The starting design was an antibody Fv, modelled with both chains against an arginine-rich face of a DsrE/DsrF-like family protein from Oceanithermus. All structures and binding effects here were computed, and would need experiments to confirm them.

The target sequence was: MELTVVVLADTDTHADLGRLANALETAADAAAAGAELELVFDGAATRWVARLEDPDHKHHALWRDLKPRSGVCVYCARAFGVLAQVRRAGVRLLDERRGHPSLYRRLARGAVVLTF

The starting Fv was: VH: EVQLQESGPSLVKPSQTLSLTCSVTGDSITRGFWSWIRKFPGNKLEYMGYISFNGNTIYHPSLKSRISITRDTSKNQYYLQLNSVTTEDTATYYCASDDQYVWGAGTTVTVSS VL: DIVLTQSPATLSVTPGDSVSLSCRASQSIHKHLHWYQQKSHESPRLLIKYASTLMSGIPSRFSGSGSGTDFTLSINSVETEDFGMYFCQQLLEEIPTFGGGTKLEIK

In silico complex, binder last:
């Protein structure tokens, strides 16, 4: 099964943190089950990368394990002022359509796409 | 398909202000990131800065005191203003779409008395 | 400040030769490097993004490799249309910087 988990939640509220946590746990569950997993940070969620890179963040360990399967929207990282931090993190950048990932191409090849 | 075209004077005197226009067709400047880049004699390229889809600007630190990038969305144009030029500002100036990787043809500006 | 050093400054070849152009960064830039081609009287054209991703419409004889500090643009069997300037660009920082270029010219 091919699964793409997309984080859209911002970083400002407890609800945002809850959505991030659910996305990470869903991604981890799928990876442990042997799914072809991709984790994508898009929109305001591109701001999560620098926070998760902090070793003291409570989700850092989960992020570290998922980071090799992760990608970040280049356009949105730039638009939200975090592109330099995302680049320094060394996470894969997605630029498939004018700086954005193409969620449609994932759907067209049969992936399931979940957004948080 | 997006196309960009620079226009403005080819000769500017030292201490004056260099003003260039980028005219954009085939896309709206309210989408993406729109930059100015210059190439000096000797093929050295310098990224000068950009104006984003919502009007935010970022400038090269060495130019920050004398550069301004602005836009007119009704004309689909954006502009470069570089104050207090010297002969060291002689270059070919390009406008570009950063998110589409398309450059204009370039315009050569000579700063000379 | 990140400095990109391109070598050689000039590379003279005959059509059909295979060549490699070098770009070295003063510190790690991961894969945040683009390769541009600029022919005489033309605007720059992006060939390779993010060290190794070939742009649509660019011939497959072009390829990019490397990460960290050492990057290579390879042209397998140079054609007459390939002569011109080649620039690398780092994008690790907010303001990109460029290498000094390599001129690919006919021998």

Numbering runs sequentially along each chain; H: and L: mark the binder's heavy and light chains, and target residues carry no prefix.

The heavy chain gathered around helical Tyr75, Arg78 and Ala79, and reached Arg98 in a loop. The light chain covered helical Arg87 and Arg88, along with loop residues Gly90 and Leu93. Both chains touched Asp95. Each round began from the incumbent, the best design up to then.

Round one changed H:arginine 31 to valine and L:leucine 92 to phenylalanine. The predicted effect on binding was strongly unfavorable. H:Arg31 had rested against Arg98 despite their like charges, and L:Leu92 had packed on Arg87 and Arg88. The variant had no reliable placement on the target, so any benefit from removing that repulsion was hidden.

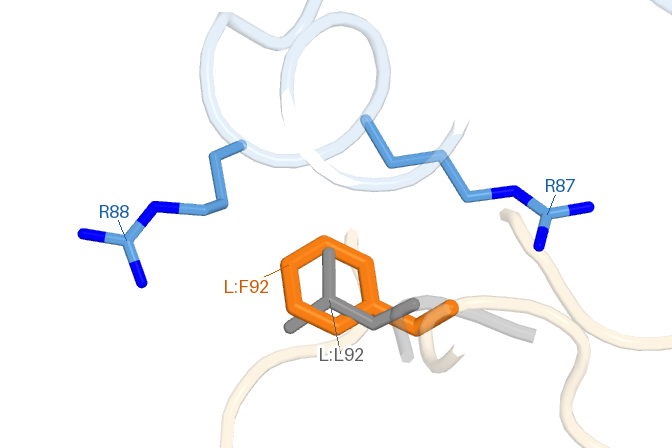
L:leucine 92 to phenylalanine beside Arg87 and Arg88, with the old side chain gray, the new one orange and target residues blue. Each close-up shows one of several predicted models, with close polar atoms joined by dashes; the discussion ignores those that don't recur across predictions.

Round two took H:aspartate 27 to glutamate and H:tyrosine 101 to lysine. Binding-wise, the variant was predicted to be severely impaired. H:Asp27 had formed a salt bridge with Arg98, and H:Tyr101 a hydrogen bond with Asp95. Both replacements had suitable charges on paper, yet no convincing pose emerged. Perhaps reach and shape mattered too, though either change could have been responsible.

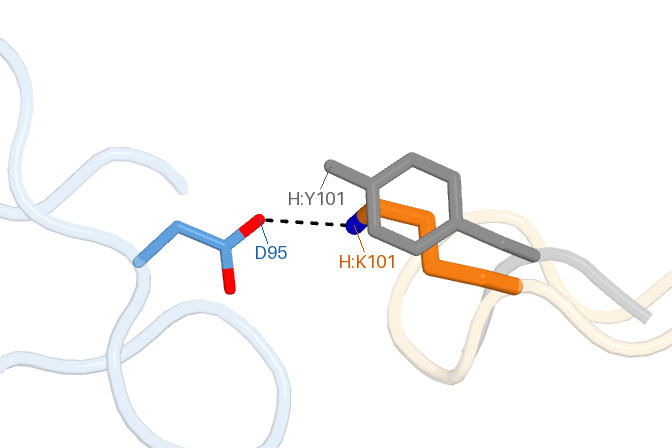
H:tyrosine 101 to lysine, shown with Asp95.

Round three changed H:phenylalanine 33 to tyrosine and L:leucine 92 to glutamate. One would have expected this variant to bind more weakly than the incumbent. H:Phe33 had packed against Tyr75, Arg78 and Ala79. The changes added a hydroxyl to that ring and replaced the leucine's greasy surface with a charge. With the resulting pose uncertain, their effects could not be separated.

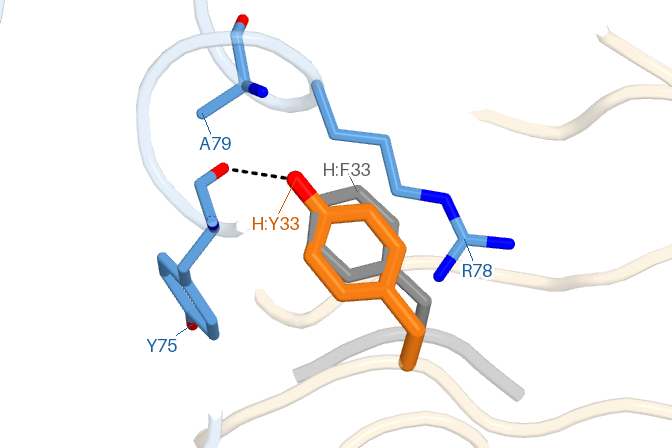
H:phenylalanine 33 to tyrosine, shown with Tyr75, Arg78 and Ala79.

In round four came L:lysine 49 to arginine and L:leucine 91 to proline, a pairing computed to be very unfavorable for binding. The framework lysine had held Asp95 through a salt bridge and a backbone hydrogen bond. L:Leu91 had packed on Arg87 and hydrogen-bonded to it through its own backbone. Proline might have distorted that loop, or arginine might have fitted poorly; there was no dependable pose to tell us.

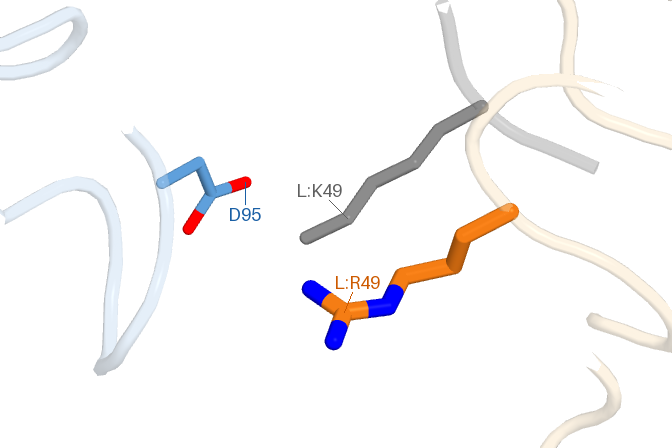
L:lysine 49 to arginine, shown with Asp95.

Round five combined L:tyrosine 50 to arginine with L:leucine 92 to phenylalanine. Predicted binding was badly impaired. The tyrosine had lain against Leu93, and the leucine against Arg87 and Arg88, but the variant could not be placed with confidence. Phenylalanine at L:92 had now featured in two steep declines, which made it a suspect, although it had company each time.

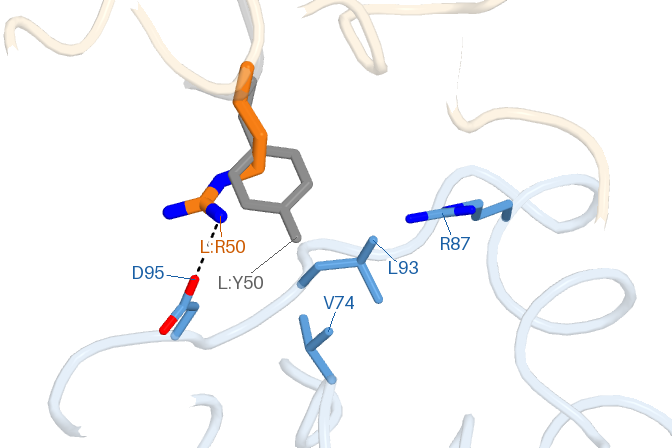
L:tyrosine 50 to arginine amid Val74, Arg87, Leu93 and Asp95.

Round six changed only L:histidine 32 to lysine. We would have expected far weaker binding than the incumbent's. The histidine had hydrogen-bonded to the backbone of Arg87 and packed on Arg87 and Leu93. No trustworthy pose remained, plausibly because a long, positively charged side chain made a poor neighbor for an arginine.

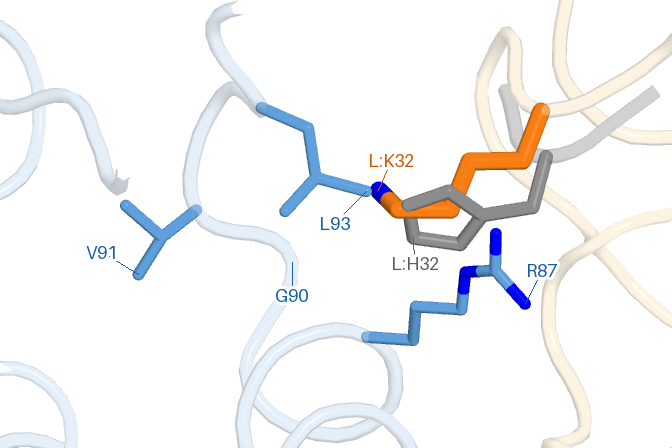
L:histidine 32 to lysine amid Arg87, Gly90, Val91 and Leu93.

Round seven, H:aspartate 98 to glutamate, had essentially no effect on predicted binding. The aspartate had packed on Arg78 and formed a salt bridge with it. The longer glutamate hardly reached that residue, and the hydrogen bond from H:Tyr47 to Arg78 disappeared too. The contacts did not explain why those losses cost so little. The incumbent stayed.

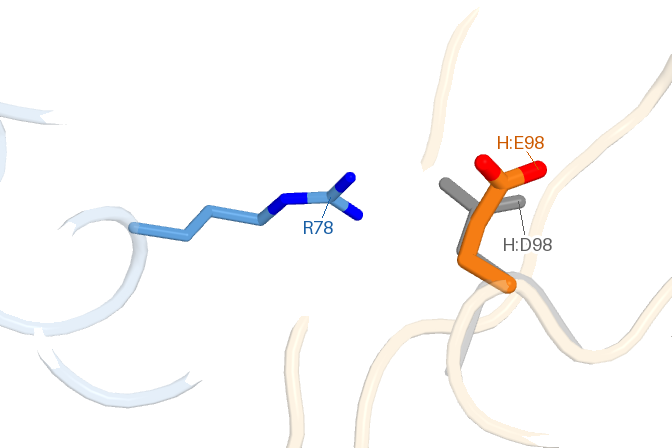
H:aspartate 98 to glutamate, shown with Arg78.

Round eight tried L:tyrosine 50 to arginine alone. Binding-wise, the model found it about unchanged. Arginine kept the packing on Leu93 and added a salt bridge to Asp95. Meanwhile, L:Lys49 lost its hydrogen bond to the Asp95 backbone, H:Gln100 came off Arg98, and L:His30 came off Gly90. Gains and losses seemed to cancel, and the change was not kept. This also suggested that round five's decline involved the phenylalanine at L:92, alone or in combination.

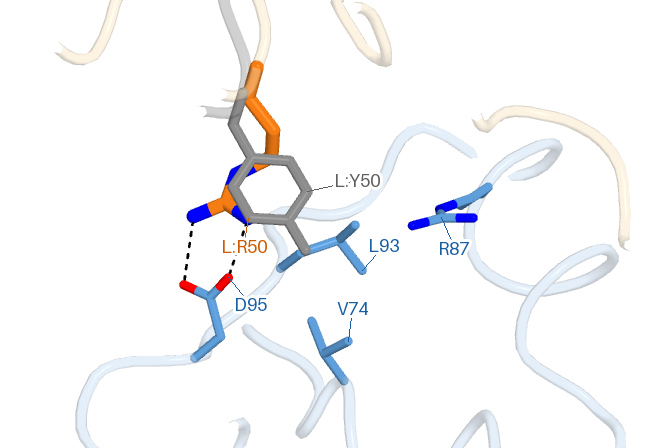
L:tyrosine 50 to arginine, shown with Val74, Arg87, Leu93 and Asp95.

Round nine changed H:phenylalanine 33 to arginine. One would have expected much weaker binding than with the incumbent. The ring had offered a broad nonpolar face to Tyr75, Arg78 and Ala79. The variant found no convincing position, probably because it gave up that face and brought a positive charge close to Arg78.

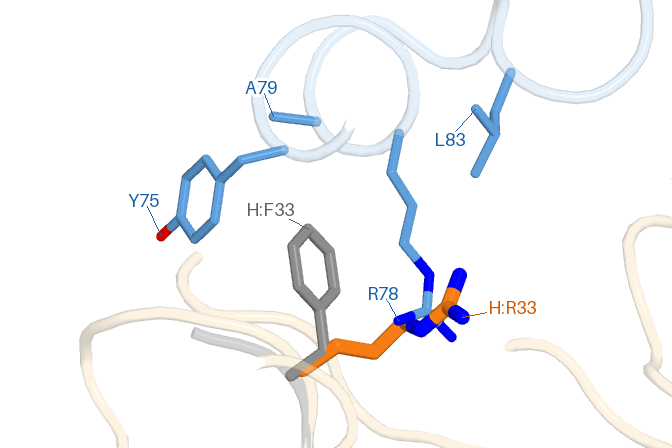
H:phenylalanine 33 to arginine, laid onto the earlier design's pose, with Tyr75, Arg78, Ala79 and Leu83.

Round ten took L:histidine 30 to asparagine and L:lysine 49 to asparagine. The computed effect on binding was heavily unfavorable. L:His30 had hydrogen-bonded to the Arg88 backbone and packed on Gly90. At L:49, a short, neutral amide could not reproduce the salt bridge to Asp95. That was one possible cause, but the pose was unresolved and neither change was tested alone.

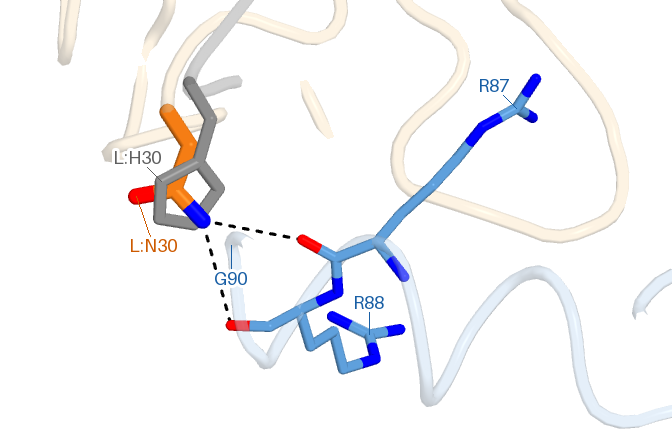
L:histidine 30 to asparagine, shown with Arg87, Arg88 and Gly90.

Round eleven changed H:phenylalanine 33 to tryptophan, and predicted binding was roughly unchanged. The larger ring still packed on Tyr75, Arg78 and Ala79. H:Arg31 gained a backbone hydrogen bond to Arg98, while H:Tyr47 lost its bond to Arg78 and H:Phe53 its packing on Tyr75. The site apparently accepted a bigger aromatic with some rearrangement but no net benefit, so phenylalanine remained.

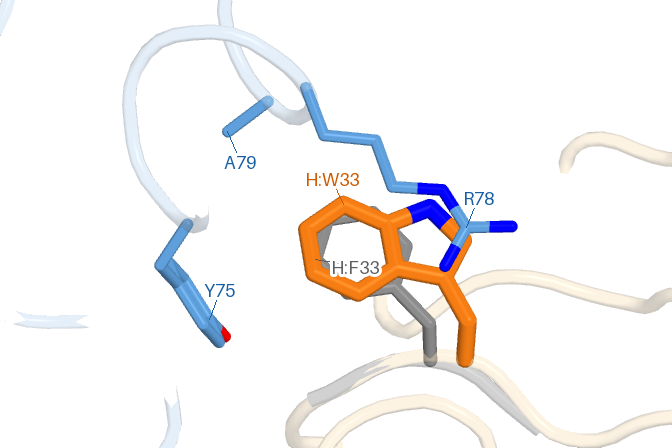
H:phenylalanine 33 to tryptophan, shown with Tyr75, Arg78 and Ala79.

Round twelve changed L:leucine 92 to tryptophan and L:glutamate 93 to tryptophan. This variant would have been expected to bind far less tightly than the incumbent. The leucine had packed on Arg87 and Arg88, which the glutamate only grazed. No credible pose was obtained. Two bulky rings may have crowded the helix, and losing a negative charge near the arginines may have contributed.

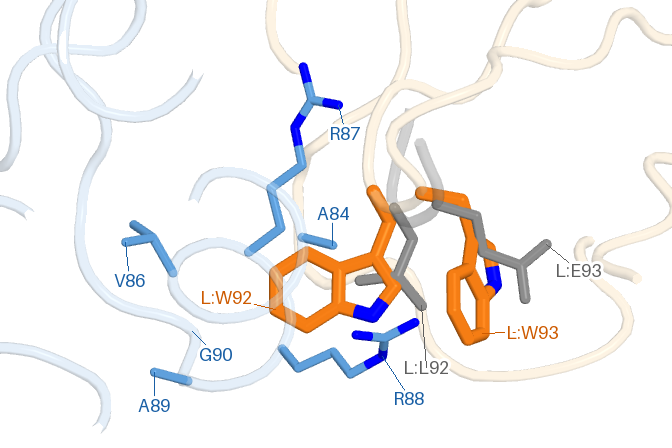
L:leucine 92 and L:glutamate 93 to tryptophan, laid onto the earlier design's pose, with Ala84, Val86, Arg87, Arg88, Ala89 and Gly90.

Round thirteen, L:histidine 32 to asparagine, was predicted to be favorable for binding. Asparagine gave up the packing on Leu93, but kept both the packing on Arg87 and the hydrogen bond to its backbone. It also hydrogen-bonded to the Arg87 side chain, and L:His30 settled against Arg88. A compact, neutral amide can both donate and accept hydrogen bonds, which probably suited this arginine in a way lysine had not. This became the incumbent.

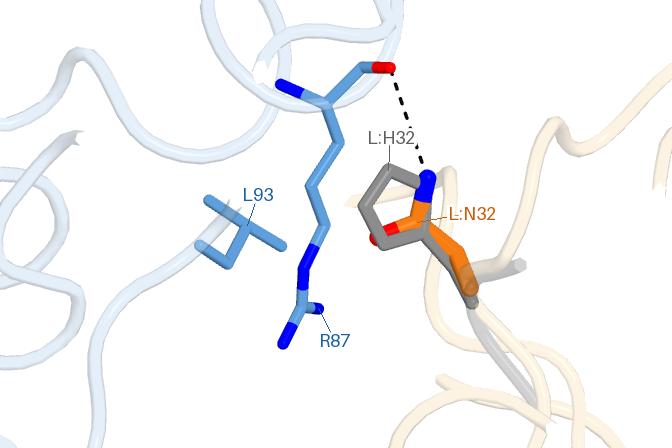
L:histidine 32 to asparagine, shown with Arg87 and Leu93.

Round fourteen added H:aspartate 99 to threonine and L:tyrosine 50 to histidine. Binding-wise, the variant was modelled as improved. H:Asp99 had formed a salt bridge with Arg98; threonine instead packed on Tyr75 and Arg98. L:Tyr50 by now touched both Leu93 and Asp95, and histidine preserved that packing while adding a hydrogen bond to Asp95. L:Lys49 also gained packing on Asp95. A closer fit may have outweighed the lost salt bridge, though the credit belonged to the pair. Both changes were carried forward.

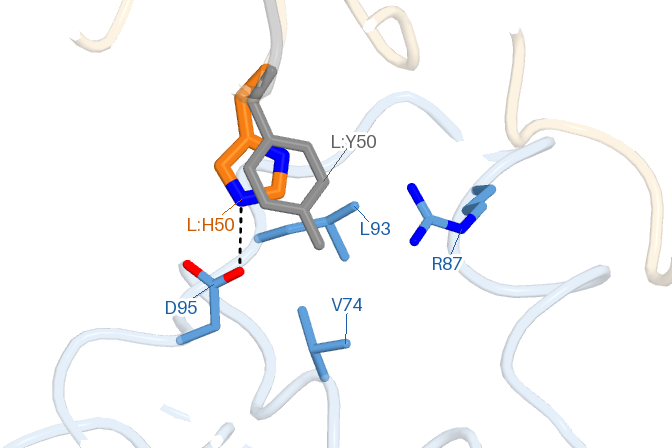
L:tyrosine 50 to histidine amid Val74, Arg87, Leu93 and Asp95.

Round fifteen changed H:phenylalanine 33 to valine. Compared with the incumbent, one would have expected much weaker binding. Valine touched Arg78 but no longer reached Tyr75 or Ala79. H:Tyr47 lost its hydrogen bond to Arg78, and H:Tyr50 and H:Asp98 lost their packing on it. Being hydrophobic was apparently not enough: the large ring seemed to support the surrounding contacts as well. The change was dropped.

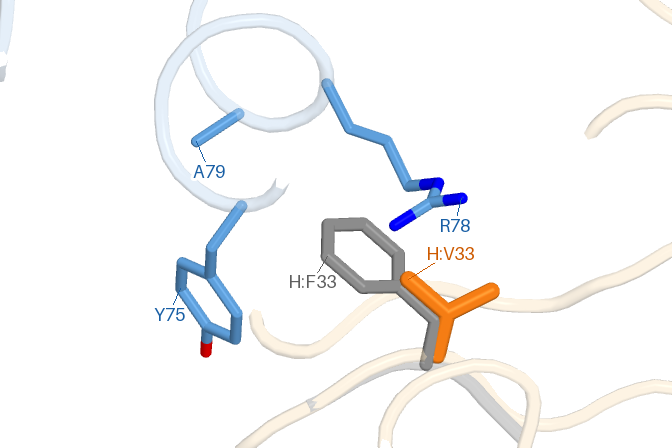
H:phenylalanine 33 to valine, shown with Tyr75, Arg78 and Ala79.

The best design overall was therefore that of round fourteen, carrying L:Asn32, L:His50 and H:Thr99. It was predicted to bind far better than the start, with moderate confidence in the modelled interface.

Its sequence was: VH: EVQLQESGPSLVKPSQTLSLTCSVTGDSITRGFWSWIRKFPGNKLEYMGYISFNGNTIYHPSLKSRISITRDTSKNQYYLQLNSVTTEDTATYYCASDTQYVWGAGTTVTVSS VL: DIVLTQSPATLSVTPGDSVSLSCRASQSIHKNLHWYQQKSHESPRLLIKHASTLMSGIPSRFSGSGSGTDFTLSINSVETEDFGMYFCQQLLEEIPTFGGGTKLEIK

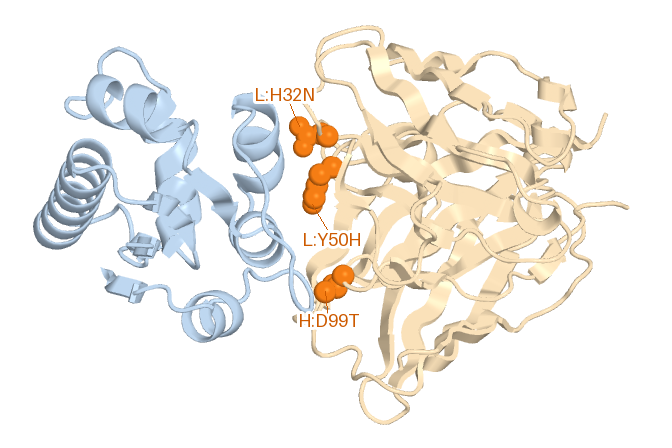
The whole final complex, with the target pale blue, the binder pale orange and side chains that differ from the start as orange spheres.

So what did this target want? At Tyr75, Arg78 and Ala79, the predictions favored a large, nonpolar aromatic at H:33, either phenylalanine or tryptophan, surrounded by H:Tyr47, H:Tyr50 and H:Phe53. An acid at H:98 lay nearby, with aspartate making the fuller contact. At Arg87 and Arg88, they favored a small, neutral hydrogen-bonding residue at L:32, alongside L:His30 and the leucines at L:91 and L:92. Around Asp95 and Arg98, the best design retained L:Lys49, H:Tyr101 and H:Asp27, and paired a hydrogen-bonding ring at L:50 with a compact threonine at H:99.

The predictions argued against positive charges at H:33 or L:32, against shrinking H:33 to valine and, less directly, against bulky aromatics at L:92. Even on this highly charged surface, they favored well-fitted packing and hydrogen bonds over simply adding salt bridges.